# Reshaping a minibinder against a RelE/StbE toxin

Our target is a bacterial mRNA interferase toxin of the RelE/StbE family, from a type II toxin-antitoxin system.

Target sequence: MKLFRTESFKRDFQSLPKDLQPRAEKAILLLAENPRHPSLRAKKIKGTKDSWEASVTMSHRIVYTLVDDTLILRRIGTHNILKRVPR

Starting binder: SLAFLYGDYSFMPTPFSPEEMDKFVDELREFQKILDDKSLSLEEKRKKVEELLKKIEEKGKEKGVSEKFVEDMLKFYSTVAKVLFKEMEQ

Here is the predicted structure of the unmutated complex.
Amino acid sequence: MKLFRTESFKRDFQSLPKDLQPRAEKAILLLAENPRHPSLRAKKIKGTKDSWEASVTMSHRIVYTLVDDTLILRRIGTHNILKRVPR
Amino acid sequence: SLAFLYGDYSFMPTPFSPEEMDKFVDELREFQKILDDKSLSLEEKRKKVEELLKKIEEKGKEKGVSEKFVEDMLKFYSTVAKVLFKEMEQ
């Protein structure tokens, strides 16, 4: 699995509470190893071809695009934050 | 390890070596810059990415990096660009 971080994702990650960053790292590693792992609770984002949402915690999610062996990390944050900054 | 999550780089955890990837940090930063540049049209972005891929290929030869590593890196950037540019069209 090849991994790419958008600038938006880098900014989102740096803005996370520091005690959530290790949990986000664990979720990202799991996505890279097995994007179908049940603990990720991956859901396809309606109206997109290849975009998904996976859980970091009950309140925080990762938005990513998966094409072939390439994982594009788009956003990470709470539901409200992800709604306000699409793209 | 996931050290790349704290740096400026967009690294793949495998199969690329960190040492070889470090040689292409400037090209990775340029790629991100092209993607985020609101003053460029989609056509201008496509052209700049094509030029960047040529620079990566030339630099790979200059630095003595394996052809396989360079090919995988070019494919990676091409895939990311294709996905993100298609979304910009819509």
């Amino acid at each position: 699995m090849k991994l790419f971080r958008t600038e938006s994702f880098k900014r989102d990650f740096q803005s996370l509470p520091k005690d959530l960053q290790p949990r986000a790292e664990k979720a990202i590693l799991l996505l890279a190893e097995n994007p179908r792992h049940p603990s990720l609770r991956a859901k396809k984002i309606k109206g997109t071809k290849d975009s998904w949402e996976a859980s970091v915690t009950m309140s925080h999610r990762i938005v990513y695009t998966l094409v072939d062996d390439t994982l594009i990390l788009r956003r990470i944050g709470t539901h409200n934050i992800l709604k306000r900054v699409p793209r | 390890s996931l050290a790349f999550l704290y740096g400026d780089y967009s690294f793949m955890p495998t199969p690329f070596s960190p040492e070889e990837m470090d040689k292409f940090v400037d090209e990775l930063r340029e790629f991100q810059k092209i993607l985020d540049d609101k003053s460029l049209s989609l056509e201008e972005k496509r052209k700049k990415v094509e030029e960047l891929l040529k620079k990566i290929e030339e630099k790979g030869k200059e630095k003595g990096v394996s052809e396989k590593f360079v090919e995988d890196m070019l494919k990676f950037y091409s895939t990311v660009a294709k996905v993100l540019f298609k979304e910009m069209e819509q």

Every structure and outcome here is a computational prediction, and none comes from an assay.

## Mutant 1: Leu5, Leu35 and Glu87

With methionine in place of the binder's Leu5, phenylalanine in place of Leu35 and lysine in place of Glu87, the complex is predicted to be far less stable. Originally, Leu5 rests against the target's Glu25 and Ile28, Leu35 meets its Phe4, and Glu87 forms a salt bridge with its Arg74. The mutant cannot be placed reliably, so we can't tell which loss matters. The starting binder remains our working design.

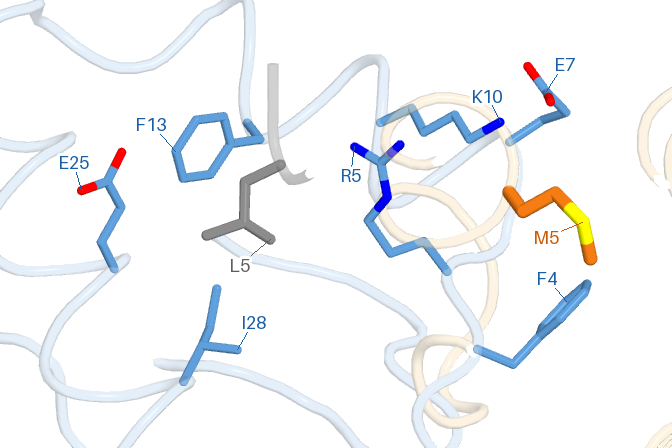
Methionine in place of Leu5, overlaid on the earlier pose near target Glu25 and Ile28, with the old side chain gray, the new one orange and target residues blue. Only one of the repeated predictions is pictured each time, with dashes for its possible hydrogen bonds; the discussion ignores those that don't recur across predictions.

## Mutant 2: Phe16

For the mutant with glutamate in place of Phe16, we'd expect much weaker binding than the working design's. This loop residue has no lasting contact with the target, yet no convincing complex emerges once it changes. The contacts don't explain this, though the ring may support the binder's own fold.

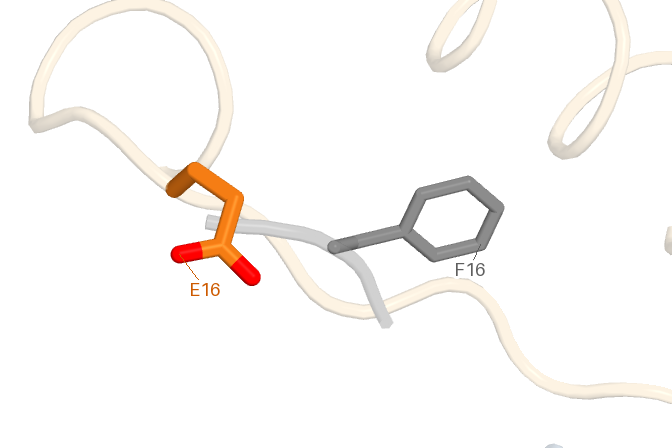
Glutamate in place of Phe16, overlaid on the earlier pose, with no target residue close enough to draw.

## Mutant 3: Leu5, Tyr6 and Glu87

Given valine in place of Leu5, phenylalanine in place of Tyr6 and tryptophan in place of Glu87, predicted binding drops sharply. Valine has less reach than leucine, phenylalanine lacks the hydroxyl Tyr6 can offer target Glu25, and tryptophan cannot form a salt bridge with target Arg74. With the binder's position now uncertain, any of these could contribute.

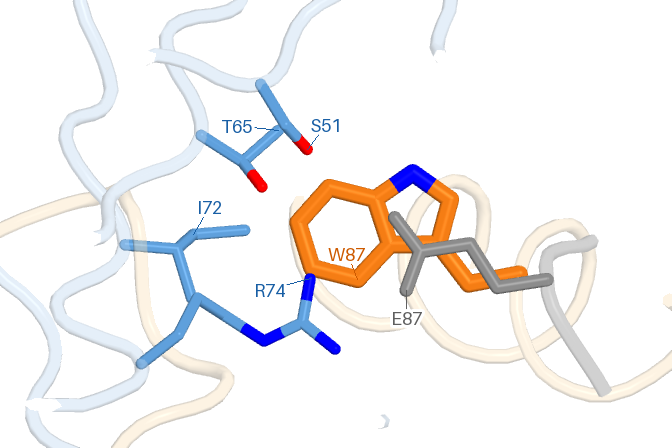
Tryptophan in place of Glu87, overlaid on the earlier pose near target Ile72 and Arg74.

## Mutant 4: Leu5, Pro13 and Asp36

Putting tyrosine in place of Leu5, leucine in place of Pro13 and arginine in place of Asp36 renders the binder far less potent in the prediction. Asp36 sits near a like charge, target Glu7, so arginine looks attractive, but the mutant finds no dependable fit. Perhaps tyrosine is too bulky beside target Ile28, or the loop needs the stiffness of Pro13, which itself has no steady hold on the target.

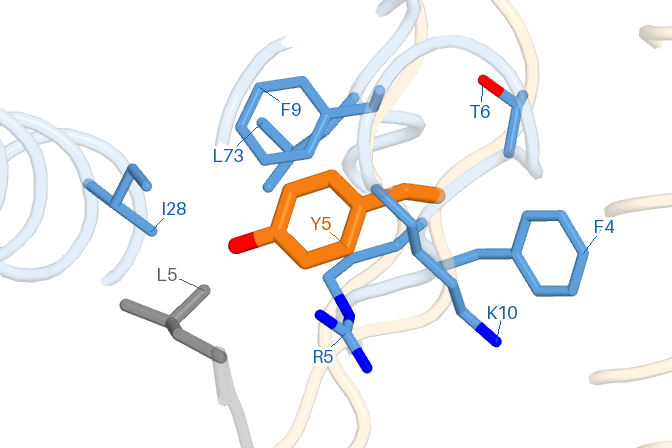
Tyrosine in place of Leu5, overlaid on the earlier pose near target Arg5, Phe9 and Ile28.

## Mutant 5: Glu87

With arginine in place of Glu87, the modelled interaction suffers badly. We swap the acidic partner of target Arg74 for another positive charge, and the binder no longer settles into a clear position. This substitution stands alone, so charge reversal here may also be enough to explain mutant 1.

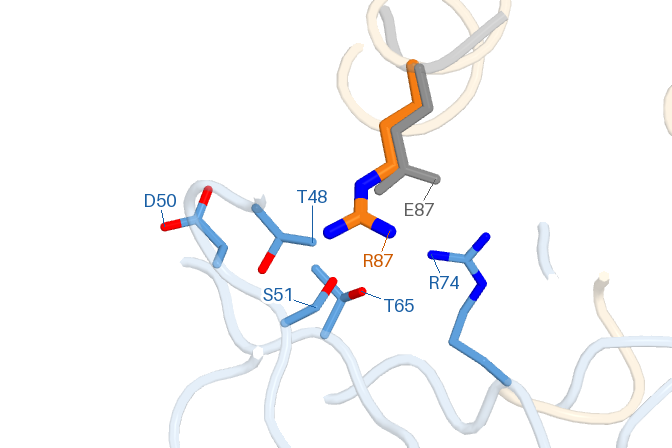
Arginine in place of Glu87, overlaid on the earlier pose near target Thr65 and Arg74.

## Mutant 6: Leu2, Leu5 and Leu84

With isoleucine in place of Leu2 and methionine in place of both Leu5 and Leu84, the computed complex is about equally stable. Ile2 keeps target Leu29 but lets go of Glu25, Met5 has no steady partner, and Met84 only grazes the target, much as leucine does. The contacts don't tell us why those losses cost so little. We keep the working design.

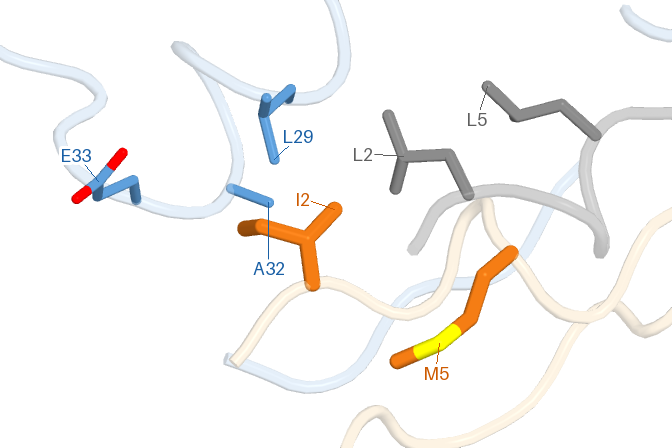
Isoleucine in place of Leu2 and methionine in place of Leu5, with the old binder overlaid on the new pose near target Leu29, Ala32 and Glu33.

## Mutant 7: Phe4, Tyr9 and Glu87

For the binder with tryptophan in place of Phe4, glutamate in place of Tyr9 and aspartate in place of Glu87, we'd expect stronger binding. The larger Trp4 ring keeps target Leu3 and also reaches Arg5, where the residue gains a backbone hydrogen bond. Glu9 preserves tyrosine's backbone bond to that arginine. Asp87 retains the salt bridge to target Arg74 and also touches Pro86.

Nearby, the binder's Ser10 and Met12 gain backbone-to-backbone bonds with target Arg5 and Leu3, suggesting a loop better aligned with that strand, although binder Gln32 loses its hold there. No single substitution can take the credit, and all three enter the working design.

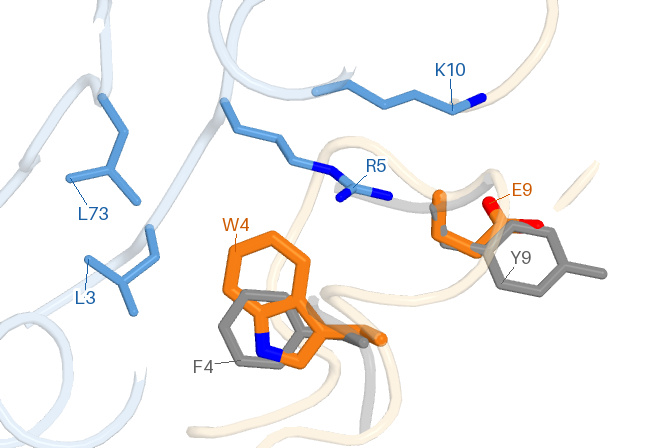
Tryptophan in place of Phe4 and glutamate in place of Tyr9, with target Leu3, Arg5, Lys10 and Leu73.

## Mutant 8: Asp87

Given asparagine in place of Asp87, predicted binding falls steeply. Asparagine is nearly the same size but neutral, and it merely brushes target Arg74. The salt bridge disappears, as do the contact with target Pro86 and binder Lys75's contact with target Asp68. Charge seems to matter here, and aspartate stays.

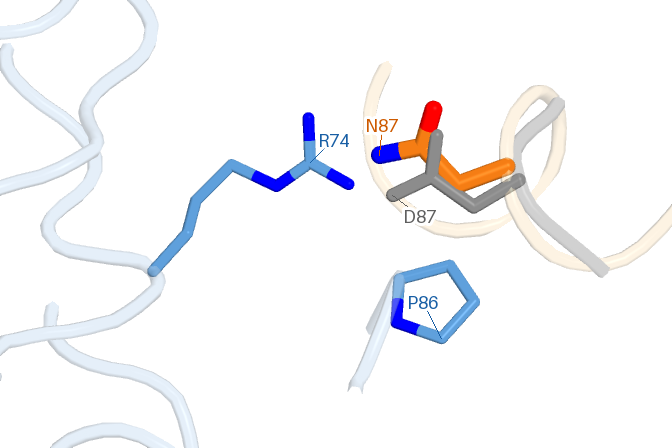
Asparagine in place of Asp87, with target Arg74 and Pro86.

## Mutant 9: Phe76

Alanine in place of Phe76 is predicted to make the binder more potent. From helix 4, phenylalanine touches the target's Lys2, Leu3, Phe4 and Thr70. Alanine reaches only Lys2, which binder Asp72 now meets too, while binder Leu2 slips off target Ile28. Why would less contact help? Possibly the ring crowds this surface, but the contacts alone don't settle it. We carry Ala76 forward.

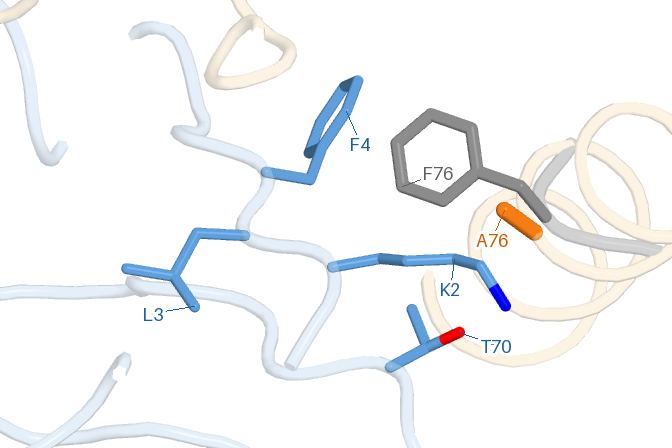
Alanine in place of Phe76, with target Lys2, Leu3, Phe4 and Thr70.

## Mutant 10: Leu2, Asp36 and Ala76

With methionine in place of Leu2, tyrosine in place of Asp36 and lysine in place of Ala76, the modelled interaction benefits. Met2 gives up a backbone bond to target Glu25 but lies across Glu25, Ile28 and Leu29. Tyr36 removes a negative charge near target Glu7 and hydrogen-bonds to the backbone of Arg5. Lys76 runs along target Val67 and Thr70 and forms salt bridges with Asp68 and Asp69.

The binder also shifts. Its Leu5 and Gly7 lose their backbone bonds to target Arg5, while its Glu9 gains salt bridges with Arg5 and Lys10. Better charge matching is a plausible reason for the gain, though we can't separate the substitutions. All three join the working design.

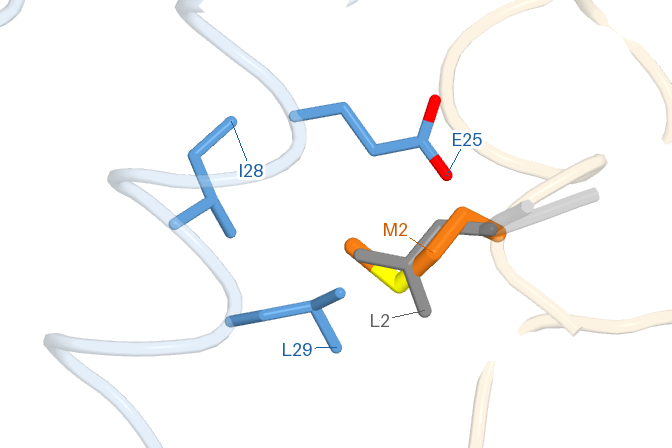
Methionine in place of Leu2, with target Glu25, Ile28 and Leu29.

## Mutant 11: Trp4, Glu9 and Asp87

With glutamate in place of Trp4, phenylalanine in place of Glu9 and asparagine in place of Asp87, the predicted complex is much less stable. We remove the ring against target Leu3 and Arg5, along with the acid paired to Arg5 and Lys10. We also alter Asp87, which by now hydrogen-bonds to target Glu7 and Ser8. No trustworthy arrangement remains to help us divide the blame.

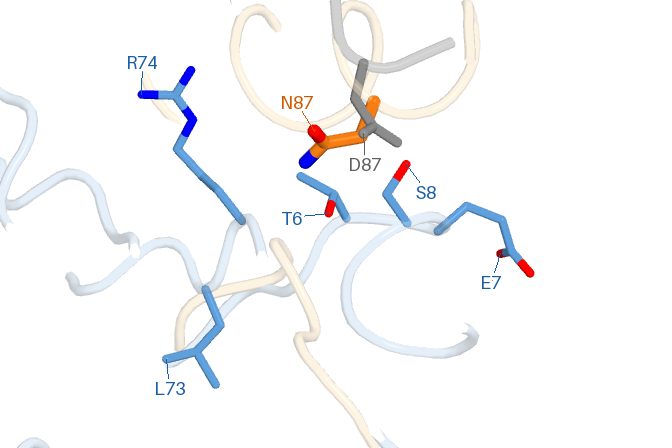
Asparagine in place of Asp87, overlaid on the earlier pose near target Thr6, Glu7 and Ser8.

## Mutant 12: Met2, Thr79 and Gln90

For the mutant with arginine in place of Met2, valine in place of Thr79 and serine in place of Gln90, we'd expect far weaker binding. Arg2 gains a salt bridge to target Glu25 but loses Ile28. Val79 still meets target Val67, while the shorter Ser90 scarcely reaches Pro86. The new charge pair apparently cannot make up for the other changes.

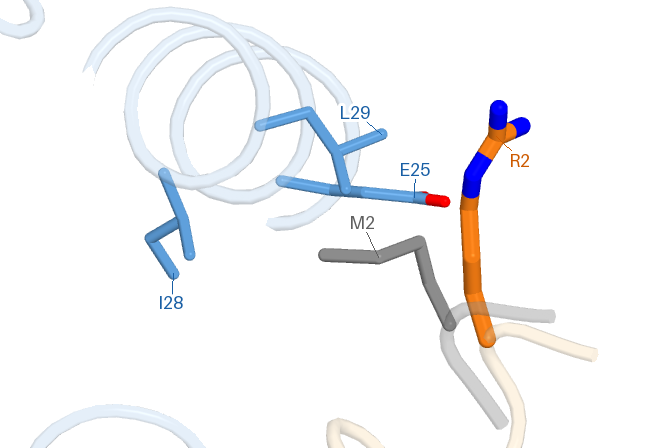
Arginine in place of Met2, with target Glu25, Ile28 and Leu29.

## Mutant 13: Lys76, Leu84 and Asp87

Given leucine in place of Lys76, asparagine in place of Leu84 and phenylalanine in place of Asp87, computed binding plunges. The binder moves, and Leu76 touches target Lys2 and Thr70 without lysine's salt bridges. Asn84 largely withdraws from target Thr6, and Phe87 trades aspartate's hydrogen bonds for contact with target Arg74, Pro86 and Arg87. The lost polar pairings are likely contributors.

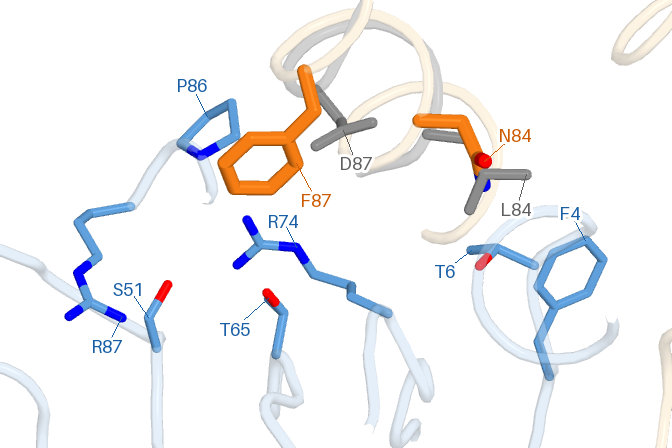
Phenylalanine in place of Asp87 and asparagine in place of Leu84, with the old binder overlaid on the new pose near target Thr6, Arg74 and Pro86.

## Mutant 14: Leu5

Isoleucine in place of Leu5 leaves the binder far less potent, by prediction. Leucine fits against target Phe13, Glu25 and Ile28, whereas isoleucine misses Glu25. Elsewhere, binder Met2 loses target Ile28 and binder Lys76 loses target Val67. Since the two side chains are isomers, branching next to the backbone is probably the difficulty.

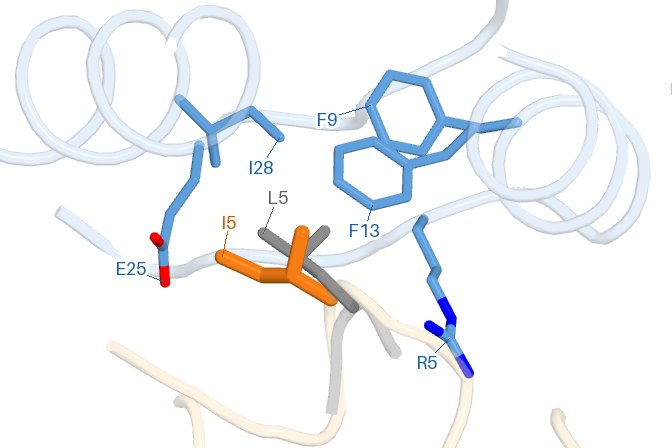
Isoleucine in place of Leu5, with target Phe13, Glu25 and Ile28.

## Mutant 15: Phe31

With histidine in place of Phe31, the predicted interaction suffers greatly. Phe31, on helix 2, leans on the target's Phe4, and the smaller, more polar histidine fails to hold that contact. The binder shifts, and its Pro15 and Phe16 leave the same ring, which suggests that Phe31 anchors a hydrophobic cluster.

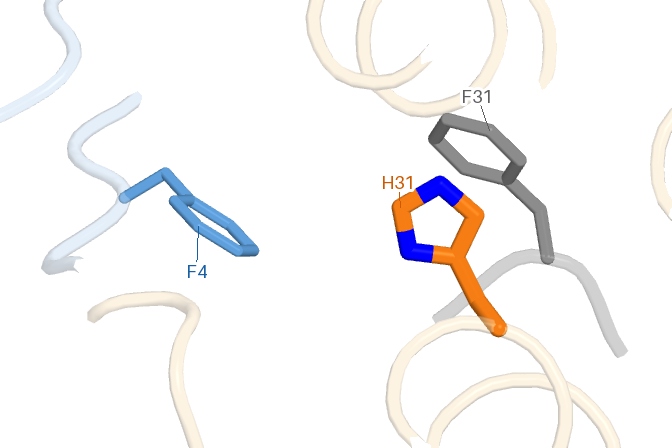
Histidine in place of Phe31, with target Phe4.

## Mutant 16: Lys76

With phenylalanine in place of Lys76, the modelled complex is less stable. The ring recovers its original contacts with target Lys2, Leu3, Phe4 and Thr70, and the binder shifts, regaining backbone bonds to target Arg5. However, the salt bridges from binder positions 76 and 9 vanish. As in mutant 9, phenylalanine appears to suit this site less well, and we keep lysine.

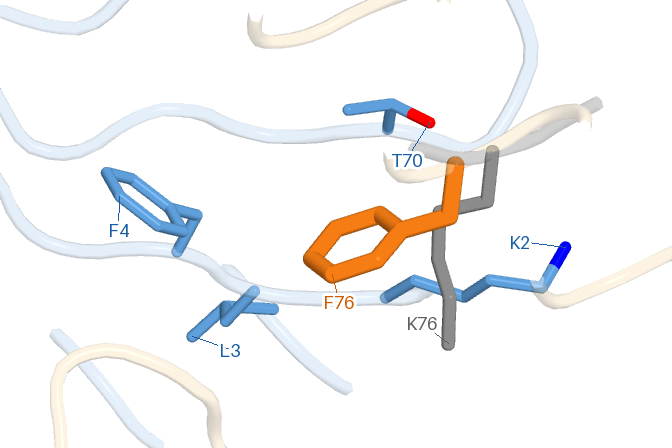
Phenylalanine in place of Lys76, with the old binder overlaid on the new pose near target Lys2, Leu3, Phe4 and Thr70.

## Mutant 17: Leu5, Pro15 and Asp87

For the mutant with alanine in place of Leu5, leucine in place of Pro15 and threonine in place of Asp87, we'd expect much weaker binding. Alanine offers little to target Phe13 and Ile28, leucine replaces a rigid residue beside target Phe4, and threonine removes the charge near target Ser8. The binder has no reliable placement, so each remains a suspect.

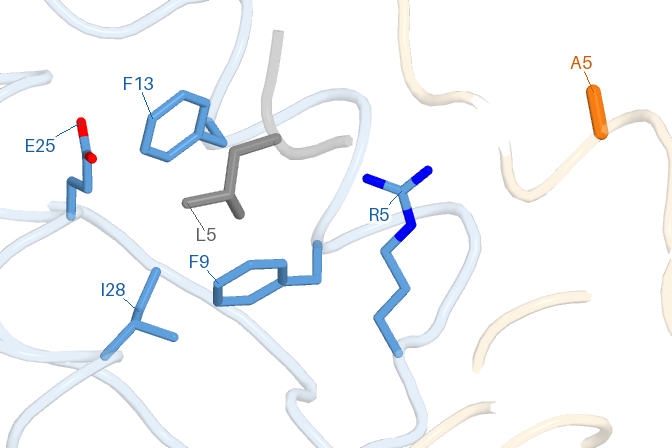
Alanine in place of Leu5, overlaid on the earlier pose near target Phe13, Glu25 and Ile28.

## Mutant 18: Leu5

Given glutamine in place of Leu5, predicted binding drops a long way. Glutamine keeps none of leucine's contacts with target Phe13, Glu25 and Ile28, and the neighbouring Tyr6 loses target Gln21 and its hydrogen bond to Glu25. A polar amide presumably suits this largely greasy patch poorly.

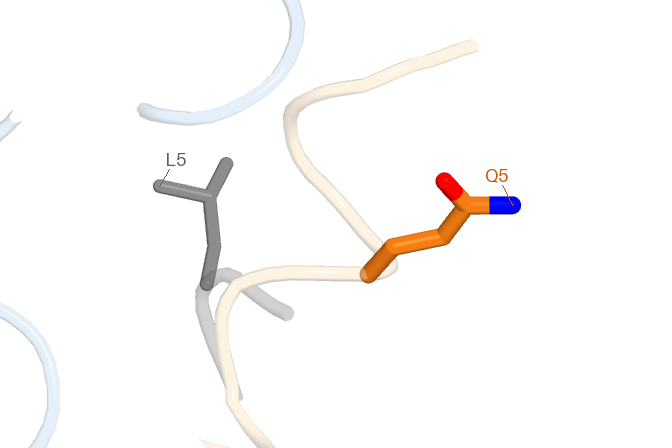
Glutamine in place of Leu5, with the old binder overlaid on the new pose and no target residue close enough to draw.

## Mutant 19: Pro15

Alanine in place of Pro15 is expected to render the binder much less potent. Proline sits against target Phe4, while alanine only skims Lys2. Binder Phe16 also leaves target Phe4, and binder Lys76 and Thr79 leave target Val67. A new salt bridge from binder Glu20 to target Lys2 does not compensate. Proline may be holding this loop in shape.

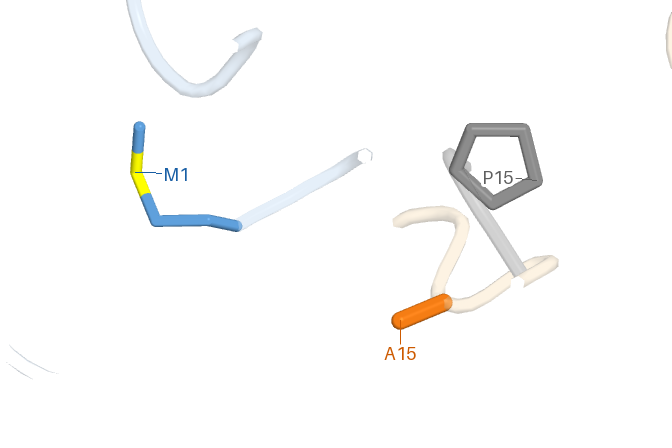
Alanine in place of Pro15, with the old binder overlaid on the new pose near target Met1.

## What this target wants

The best design is mutant 10, which is predicted to bind far better than the start and has a confidently modelled interface. It carries Met2, Trp4, Glu9, Tyr36, Lys76 and Asp87.

Final sequence: SMAWLYGDESFMPTPFSPEEMDKFVDELREFQKILYDKSLSLEEKRKKVEELLKKIEEKGKEKGVSEKFVEDMLKKYSTVAKVLFKDMEQ

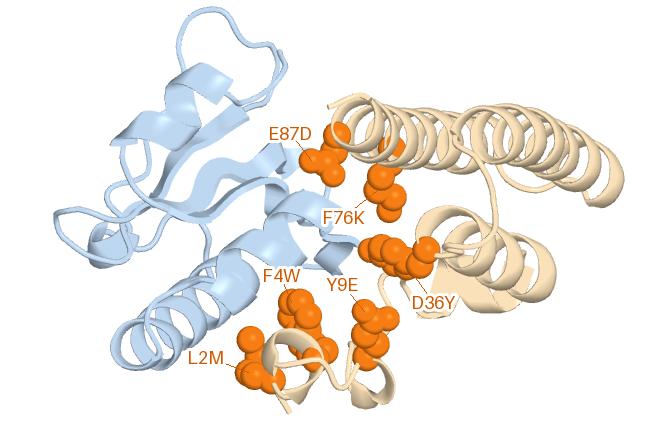
The final complex, with the target pale blue, the binder pale orange and side chains that differ from the start as orange spheres.

The predictions favor hydrophobic cover for the target's Phe4, supplied by binder Pro15 and Phe31 alongside Met12, Phe16, Leu35, Tyr77 and Val80. Against target Phe13 and Ile28, they favor leucine at binder position 5, although methionine is tolerated in one early combination. Met2, Trp4 and Tyr36 belong to successful sets of substitutions, but none is tested alone.

Around those patches, the predictions favor matched charges, with binder Glu9 facing target Arg5 and Lys10, and binder Lys76 facing target Asp68 and Asp69. They also favor an acid at binder position 87, which pairs with target Arg74 early on and hydrogen-bonds to Glu7 and Ser8 in the final pose.

They argue against neutral or positive residues at 87, phenylalanine at 76, isoleucine or glutamine at 5, alanine at 15, and polar replacements for the rings at 16 and 31. Where a substitution adds a contact, the predicted outcome still depends on what the rest of the interface gives up.